An exposed helical surface that mixes long, positively charged side chains with small nonpolar ones poses a double problem: a binder must cover the nonpolar patches while leaving each charge in reach of water or a partner. Such a site lies on the bacterial large ribosomal subunit protein bL17, the target here for a 64-residue minibinder. However plausible, the structures and binding effects below are computed, not measured.

Target sequence: MRHAVAGYKLGRSKGQRNSLRRTLINQLFTHERIRTTRAKALAIRGDAERLITLARNSSKGTDIDKVNARRRAAARLGNPATVRKLFDDIAPRYANRNGGYTRIVKLGPRLGDAAEMVLIELVEG

Starting binder: QSIKDMSVDELFQALYDLLEGGYSREEVVEFAEEVRDYWKDEELREALYEFMMELAEQWFEANQ

Co-folded model of the target and the binder:
Amino acid sequence: MRHAVAGYKLGRSKGQRNSLRRTLINQLFTHERIRTTRAKALAIRGDAERLITLARNSSKGTDIDKVNARRRAAARLGNPATVRKLFDDIAPRYANRNGGYTRIVKLGPRLGDAAEMVLIELVEG
Amino acid sequence: QSIKDMSVDELFQALYDLLEGGYSREEVVEFAEEVRDYWKDEELREALYEFMMELAEQWFEANQ
């Protein structure tokens, strides 16, 4: 086994990890429940819930707060349709709730690498 | 409904309706320019225009 530069030819870069997390968050908002590994679900849970909080709080804000919230969500999601759903549909469900917008349910190990699989889903408002 | 009096939420609803309704790039740009020129908030409307153009660009790139 020869040495390699920190394994980067075999692993994901920071940019690839951020792109994967963005994709997973977009899928979560689009489908409202997704199957993934426990590690990936935990990695995106905070960011997904922060996006919901951002959109929910913007409805109470000034015009500049509302524009800035949409701008920040668009930058993080990179998908205008998902941004529309976040602001117009998802966030209004939680008008009377502060956090706890997602639930993780264990599904057990998958074949092959035995990775712990989970379902991550949006909770009812 | 006049552009001048629309809320921020209504402006984005209109933008998304144009995008999802299959309107041309030129028609979407015209809407954003009307917001830039006529919307009530004289200090925010230029920033709003710039963001609407960025959002529309993302839409058209994703749907080519």
């Amino acid at each position: 086994m020869r040495h390699a530069v920190a394994g980067y030819k075999l692993g994901r870069s920071k940019g690839q990890r951020n792109s994967l997390r963005r994709t997973l968050i977009n899928q979560l908002f689009t489908h409202e429940r997704i199957r993934t590994t426990r590690a990936k679900a935990l990695a995106i849970r905070g960011d997904a819930e922060r996006l919901i909080t951002l959109a929910r709080n913007s409805s109470k804000g000034t015009d500049i707060d509302k524009v800035n919230a949409r701008r920040r969500a668009a930058a993080r999601l990179g998908n205008p349709a998902t941004v529309r759903k976040l602001f117009d549909d998802i966030a209004p469900r939680y008008a009377n709730r502060n956090g706890g917008y997602t639930r993780i349910v264990k599904l057990g190990p998958r074949l092959g690498d035995a990775a712990e699989m989970v379902l991550i889903e949006l909770v009812e408002g | 409904q006049s552009i001048k009096d629309m809320s921020v939420d209504e402006l984005f609803q209109a933008l998304y309706d144009l995008l999802e309704g299959g309107y041309s790039r030129e028609e979407v740009v015209e809407f954003a320019e009307e917001v830039r020129d006529y919307w009530k908030d004289e200090e925010l409307r230029e920033a709003l225009y710039e963001f609407m153009m960025e959002l529309a660009e993302q839409w058209f790139e994703a749907n080519q």

In the starting model, binder helix 1 lays Val8, Phe12 and Tyr16 against the target, while its Asp9, Asp17 and Glu20 pair with basic target residues. Binder helix 3 runs from Leu44, beside target Ile64, past Phe51 to Leu55 and Trp59, beside target Pro80. Each candidate is built from the running best and compared with it, and its swaps carry forward only if it does better.

The first candidate, p.Asp9Gln + p.Leu44Ile, leaves predicted binding about the same. Binder Asp9 forms salt bridges with target Lys66 and Arg70, whereas glutamine only grazes target Arg70 and Asp88. Binder Ile44 still meets target Asp63 and Ile64 but no longer Val67. The lost contacts seem dispensable, unless the swaps offset each other.

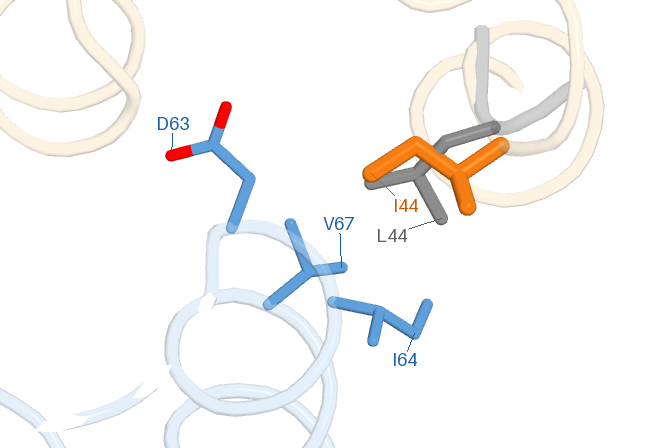
Binder p.Leu44Ile, with the old side chain gray, the new one orange, and target Asp63, Ile64 and Val67 blue. The close-ups each come from a single predicted structure, whose polar contacts are dashed; the description keeps to bonds found in a majority of the models.

The pair p.Phe12Tyr + p.Asp17Leu is predicted to diminish binding greatly. Beforehand, binder Phe12 rests against target Arg70 and binder Asp17 pairs with target Arg84; afterward, the binder cannot be placed reliably. Burying a hydroxyl could be costly, as could removing an arginine's acidic partner, and the two effects cannot be separated.

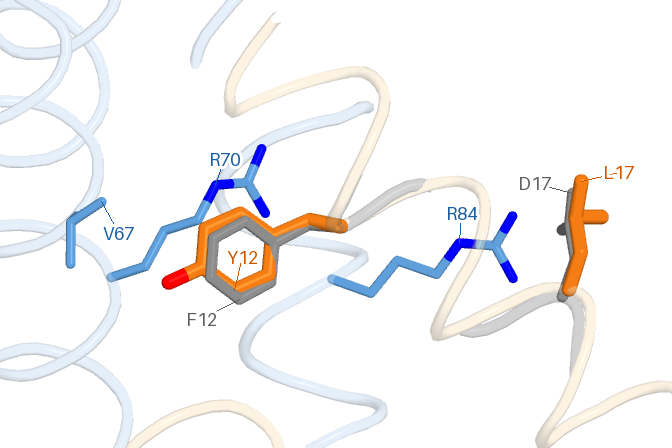
Binder p.Phe12Tyr + p.Asp17Leu with target Val67, Arg70 and Arg84.

With p.Ala62Leu comes a predicted gain. Binder Ala62, near the end of helix 3, has no lasting contact with the target, but leucine reaches Asn79 in a target loop. The longer side chain probably extends the interface across a gap that a methyl group cannot span. This candidate becomes the running best.

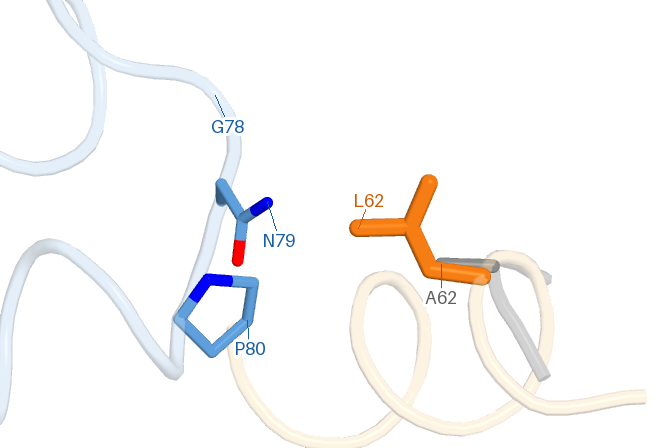
Binder p.Ala62Leu beside target Gly78, Asn79 and Pro80.

The combination p.Val8Tyr + p.Glu50Trp is expected to hurt badly. Binder Val8 nestles among target Asp63, Lys66 and Val67, and binder Glu50 just brushes target Arg71. No trustworthy bound arrangement emerges with the aromatic replacements. Crowding at the valine's site is one possibility, though the tryptophan may also be responsible.

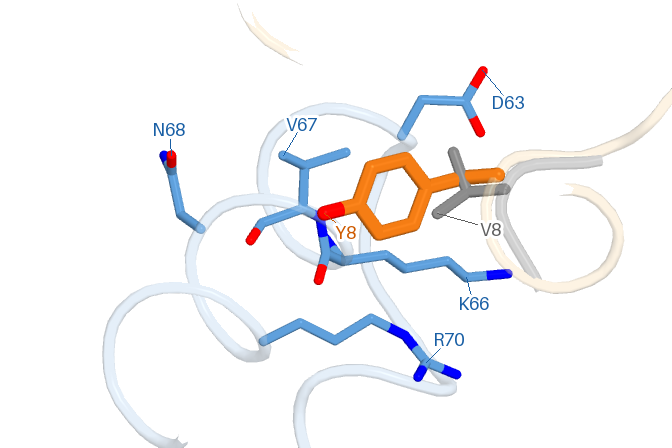
Binder p.Val8Tyr, laid onto the earlier design's pose, with target Asp63, Lys66 and Val67.

A large predicted loss follows p.Phe12Trp + p.Ala47Glu. Binder Trp12 keeps the contact with target Arg70 and adds Val67, while binder Glu47 turns a marginal contact with target Arg71 into a salt bridge. However, binder Val8 leaves target Lys66, and binder Asp9 loses target Arg70. The bigger ring may shift helix 1, but the contacts do not explain so large a loss.

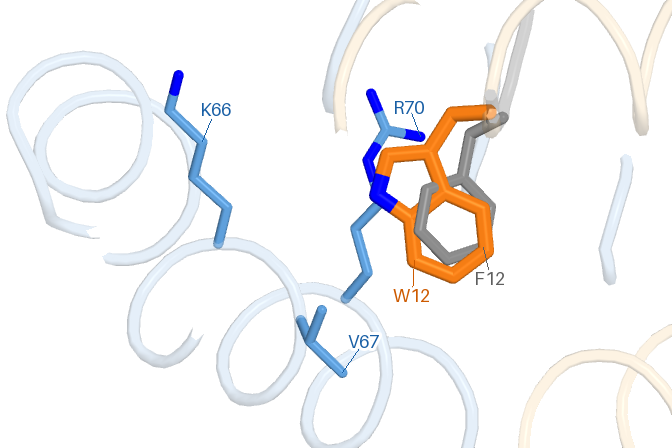
Binder p.Phe12Trp with target Lys66, Val67 and Arg70.

The candidate p.Ala47Trp + p.Phe51Trp is predicted to diminish binding sharply. In the running best, binder Phe51 lies against target Arg70, Arg71 and Ala74, with binder Ala47 at the fringe of that same Arg71. The new contacts are too uncertain to describe. Two indole rings a helical turn apart may be more than this surface can accommodate.

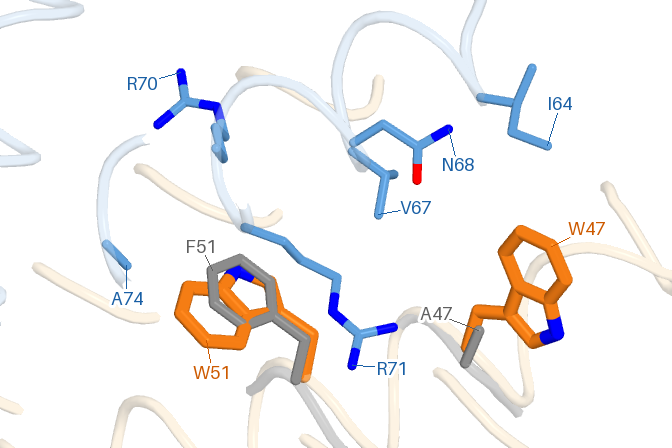
Binder p.Ala47Trp + p.Phe51Trp with target Val67, Arg70, Arg71 and Ala74.

On its own, p.Phe51Ala is expected to hurt. Alanine retains target Arg71 but gives up Arg70 and Ala74, and binder Trp59 parts from target Ala81. New contacts elsewhere, including a salt bridge from binder Glu50 to target Arg71, do not compensate. Position 51 apparently needs enough nonpolar bulk to cover the hydrocarbon stems of the target's arginines.

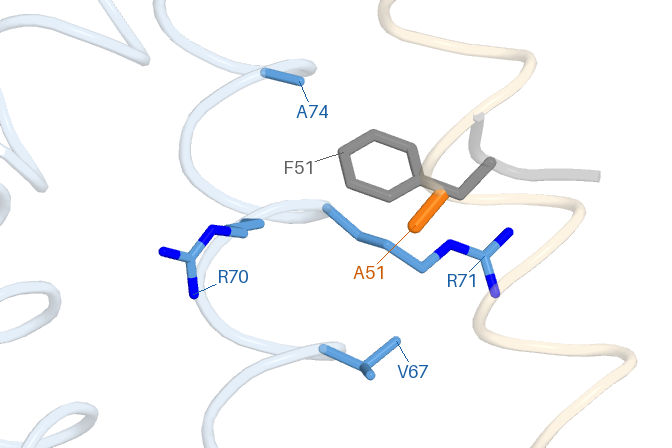
Binder p.Phe51Ala facing target Val67, Arg70, Arg71 and Ala74.

For p.Leu55Lys, the result is a large predicted loss. Binder Leu55 sits against the ring of target Pro80, and the lysine variant finds no dependable docking position. A likely reason is that a charged amine is expensive to remove from water, and proline offers it nothing in return.

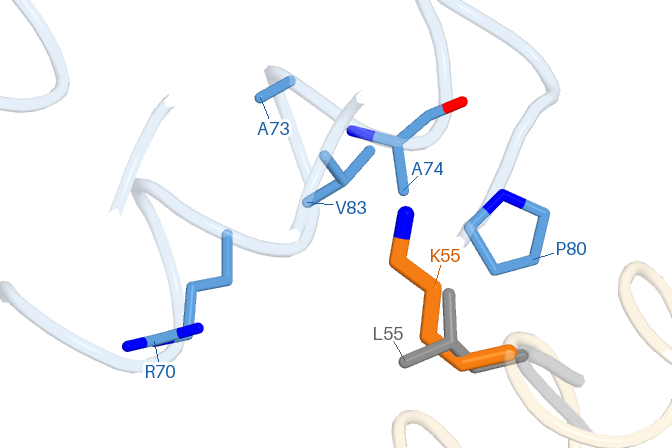
Binder p.Leu55Lys, laid onto the earlier design's pose, with target Ala74, Pro80 and Val83.

The swap p.Glu54Gln is expected neither to help nor to hurt. Binder Glu54 forms a salt bridge with target Arg71, while glutamine makes no persistent contact. Exposed ion pairs often contribute little because water already solvates both partners well, and that may be the case here.

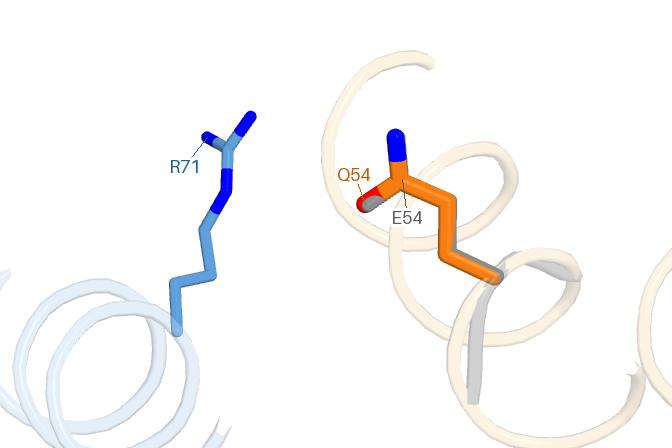
Binder p.Glu54Gln with target Arg71.

Predicted binding holds roughly steady with p.Phe51Leu. Leucine still covers target Arg70 and Arg71, although it misses Ala74, and binder Glu54 loses its salt bridge. Set beside the alanine result, this suggests that position 51 needs a substantial hydrophobic group, which need not be aromatic. The running best keeps phenylalanine.

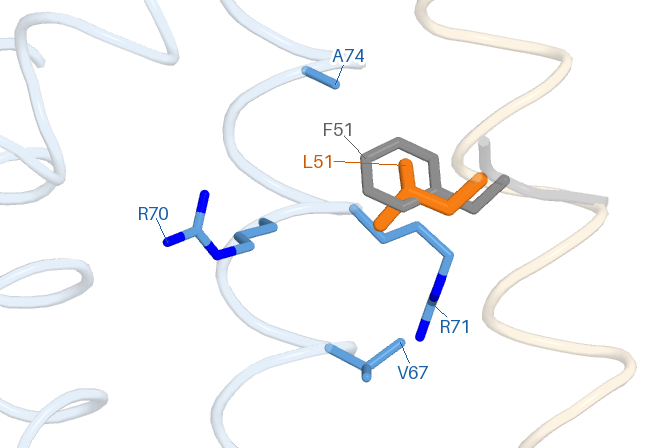
Binder p.Phe51Leu facing target Val67, Arg70, Arg71 and Ala74.

Together, p.Val8Glu + p.Glu20Lys are expected to hurt severely. Binder Val8 ordinarily touches target Asp63, Lys66 and Val67, and binder Glu20 pairs with target Arg84. The altered binder has no reliable placement. Each swap would bring like charges together, glutamate near the aspartate and lysine near the arginine, so either could cause the loss.

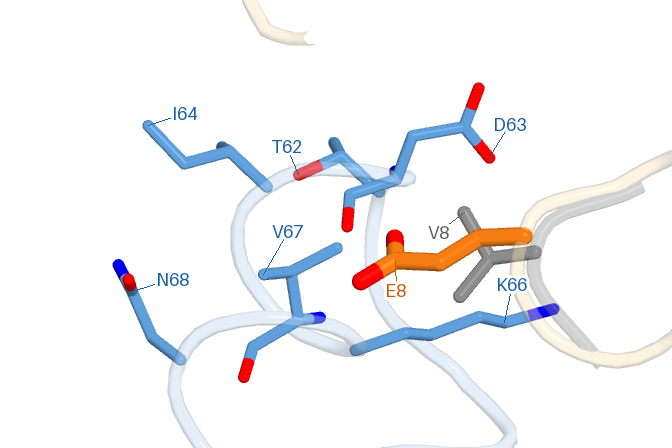
Binder p.Val8Glu, laid onto the earlier design's pose, with target Asp63, Lys66 and Val67.

The candidate p.Tyr16Phe + p.Leu44Ile brings no appreciable predicted change. Without its hydroxyl, binder residue 16 loses a hydrogen bond to the backbone of target Pro80, but the ring stays against target Pro80 and Arg84. Binder Ile44 meets target Asp63 and Ile64, as leucine does in the running best. The preserved packing appears sufficient.

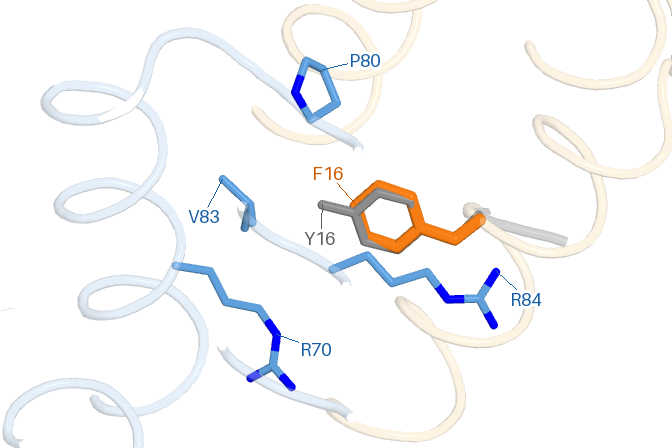
Binder p.Tyr16Phe with target Pro80, Val83 and Arg84.

With p.Glu20Asp + p.Leu55Asn, the predicted loss is large. Binder Asp20 keeps the salt bridge to target Arg84 but not glutamate's packing, and binder Asn55 still adjoins target Pro80. Nearby contacts rearrange, with binder Leu48 leaving target Val67, for example. A polar amide may suit the proline as poorly as lysine seems to, although the shortened acid could share the blame.

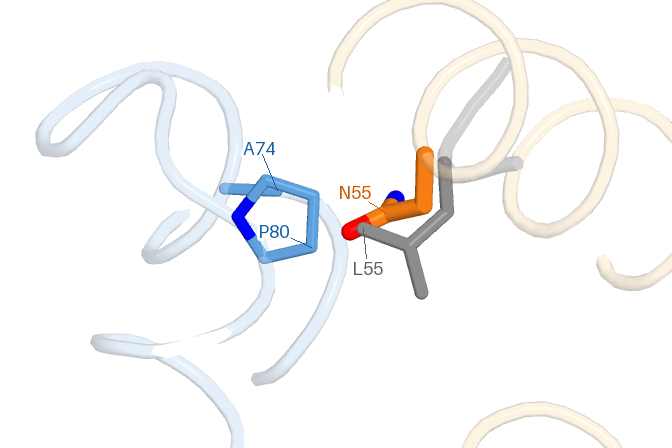
Binder p.Leu55Asn with target Ala74 and Pro80.

The pair p.Tyr16Phe + p.Phe51Asp is predicted to diminish binding drastically. No credible complex remains to inspect. Since binder Phe16 is tolerated in an earlier pairing, suspicion falls on binder Asp51, which replaces the ring covering target Arg70, Arg71 and Ala74. Even beside arginines, a short acid is probably a poor substitute for nonpolar packing.

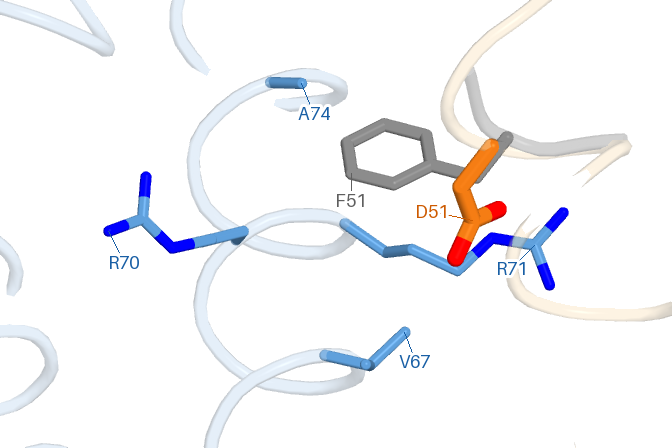
Binder p.Phe51Asp, laid onto the earlier design's pose, with target Arg70, Arg71 and Ala74.

The swap p.Leu62Gln is predicted to be roughly neutral. Leucine's contact with target Asn79 gives way to a hydrogen bond from glutamine to the backbone of target Gly78, which binder Gln58 now also engages. This loop seems to accept either polar or nonpolar partners with enough reach. Leucine stays in the running best.

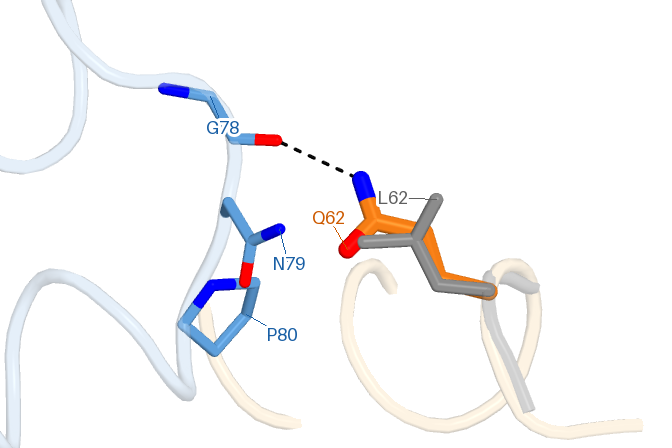
Binder p.Leu62Gln beside target Gly78, Asn79 and Pro80.

The combination p.Gln13Ser + p.Glu54Leu is predicted to boost binding. Binder residue 13 only skims target Arg84 before and after, while binder residue 54 trades its salt bridge with target Arg71 for packing against Ala74. In binder helix 1, Phe12 takes over target Lys66 and Val67 from binder Val8, Asp9 releases target Arg70, and Tyr16 gains a hydrogen bond to the backbone of target Arg84. Covering the alanine is a reasonable explanation, but neither swap is tested alone. Both enter the running best.

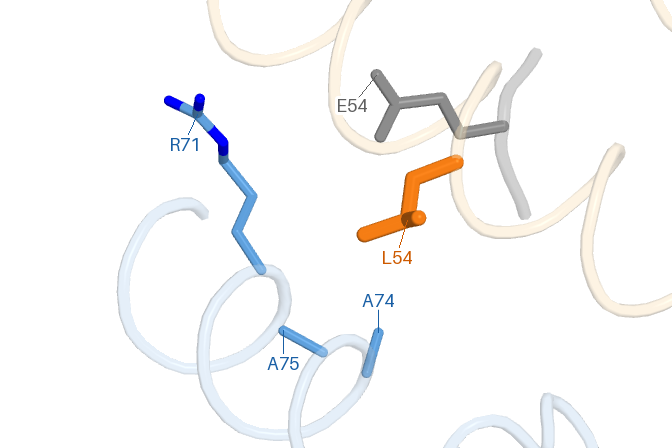
Binder p.Glu54Leu with target Arg71, Ala74 and Ala75.

Next, p.Ala14Lys + p.Leu18Met is expected to help. Neither of these positions in binder helix 1 contacts the target consistently, before or after, so the contacts offer no explanation. An effect on the binder's own packing or surface charge is conceivable. Both swaps are carried forward.

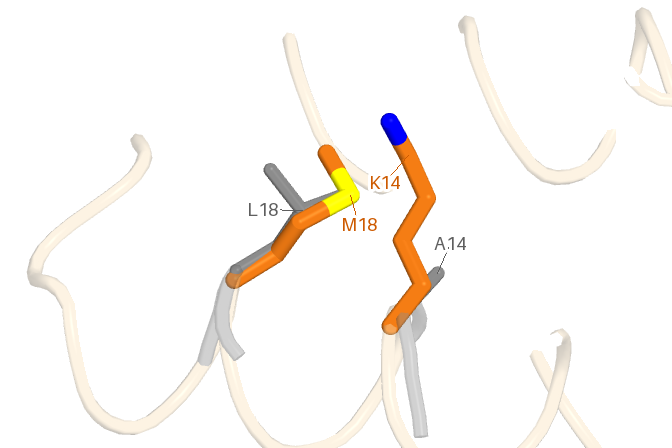
Binder p.Ala14Lys + p.Leu18Met, with no target residue close enough to draw.

The candidate p.Ser13Thr + p.Leu44Phe gives a predicted loss. Threonine, like serine, scarcely reaches target Arg84, while binder residue 44 moves from target Asp63 and Ile64 to Ile64 and Val67. Binder Phe12 hands target Lys66 and Val67 back to binder Val8, and binder Tyr16 loses its backbone hydrogen bond. Added bulk at either position may unsettle helix 1.

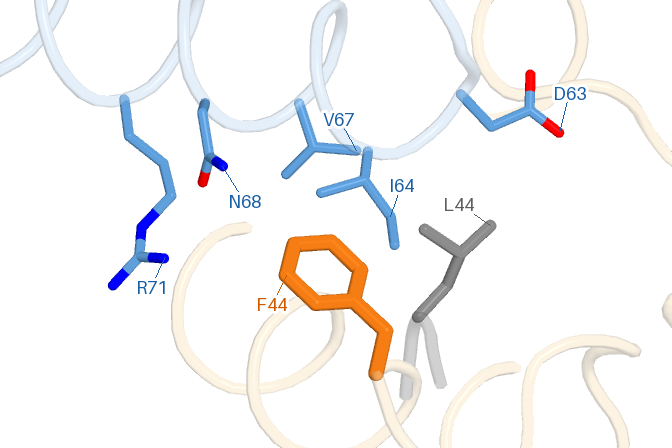
Binder p.Leu44Phe with target Asp63, Ile64 and Val67.

The swaps p.Tyr16Ala + p.Leu54Asp are predicted to diminish binding. Binder Ala16 still touches target Arg84 but loses the hydrogen bond to its backbone and the contact with target Pro80. Binder Asp54 leaves target Ala74 without finding another partner, and binder Phe12 and Leu48 both withdraw from target Val67. Each swap removes nonpolar surface, so both may contribute.

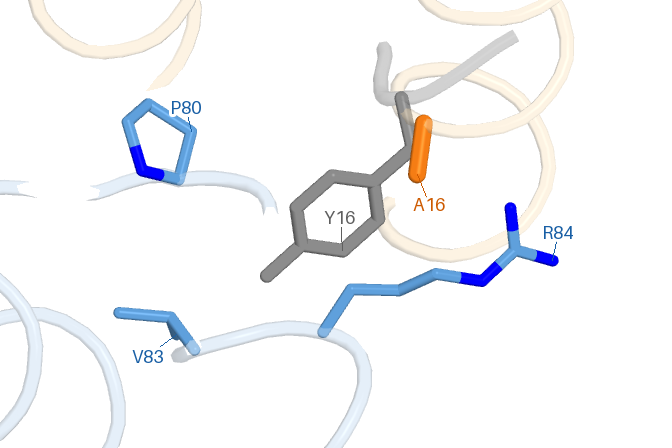
Binder p.Tyr16Ala with target Pro80, Val83 and Arg84.

The best design overall carries p.Gln13Ser + p.Ala14Lys + p.Leu18Met + p.Glu54Leu + p.Ala62Leu. It shows a large predicted gain over the start, and its interface is modelled with confidence.

Final binder: QSIKDMSVDELFSKLYDMLEGGYSREEVVEFAEEVRDYWKDEELREALYEFMMLLAEQWFELNQ

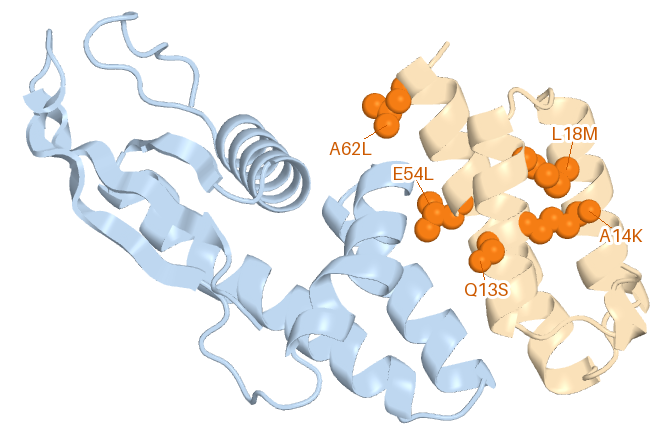
The whole final complex, with the target pale blue, the binder pale orange, and side chains that differ from the start as orange spheres.

For this target, the predictions favor a nonpolar face across two binder helices, edged with acids. On helix 1, Phe12 covers target Lys66, Val67 and Arg70, and an aromatic ring at 16, tyrosine or phenylalanine, lies against target Pro80 and Arg84. Binder Asp17 and Glu20 pair with that arginine. Every candidate altering either fares much worse, though always with a second swap present, whereas the salt bridges from binder positions 9 and 54 appear expendable.

On binder helix 3, the predictions favor leucine or isoleucine at 44 by target Ile64, phenylalanine or leucine at 51 over target Arg70 and Arg71, leucine at 55 against target Pro80, and a side chain at 62 long enough to reach the target loop. Binder Leu54, on target Ala74, is favored together with Ser13, as is the pair Lys14 and Met18 away from the interface. The clearest things to avoid are a very small residue at binder position 51 and lysine at 55. Paired swaps also caution, less decisively, against an acid at 8 or 51, a positive charge at 20, a polar amide at 55, and bulkier aromatics at 8, 12, 44, 47, 50 or 51.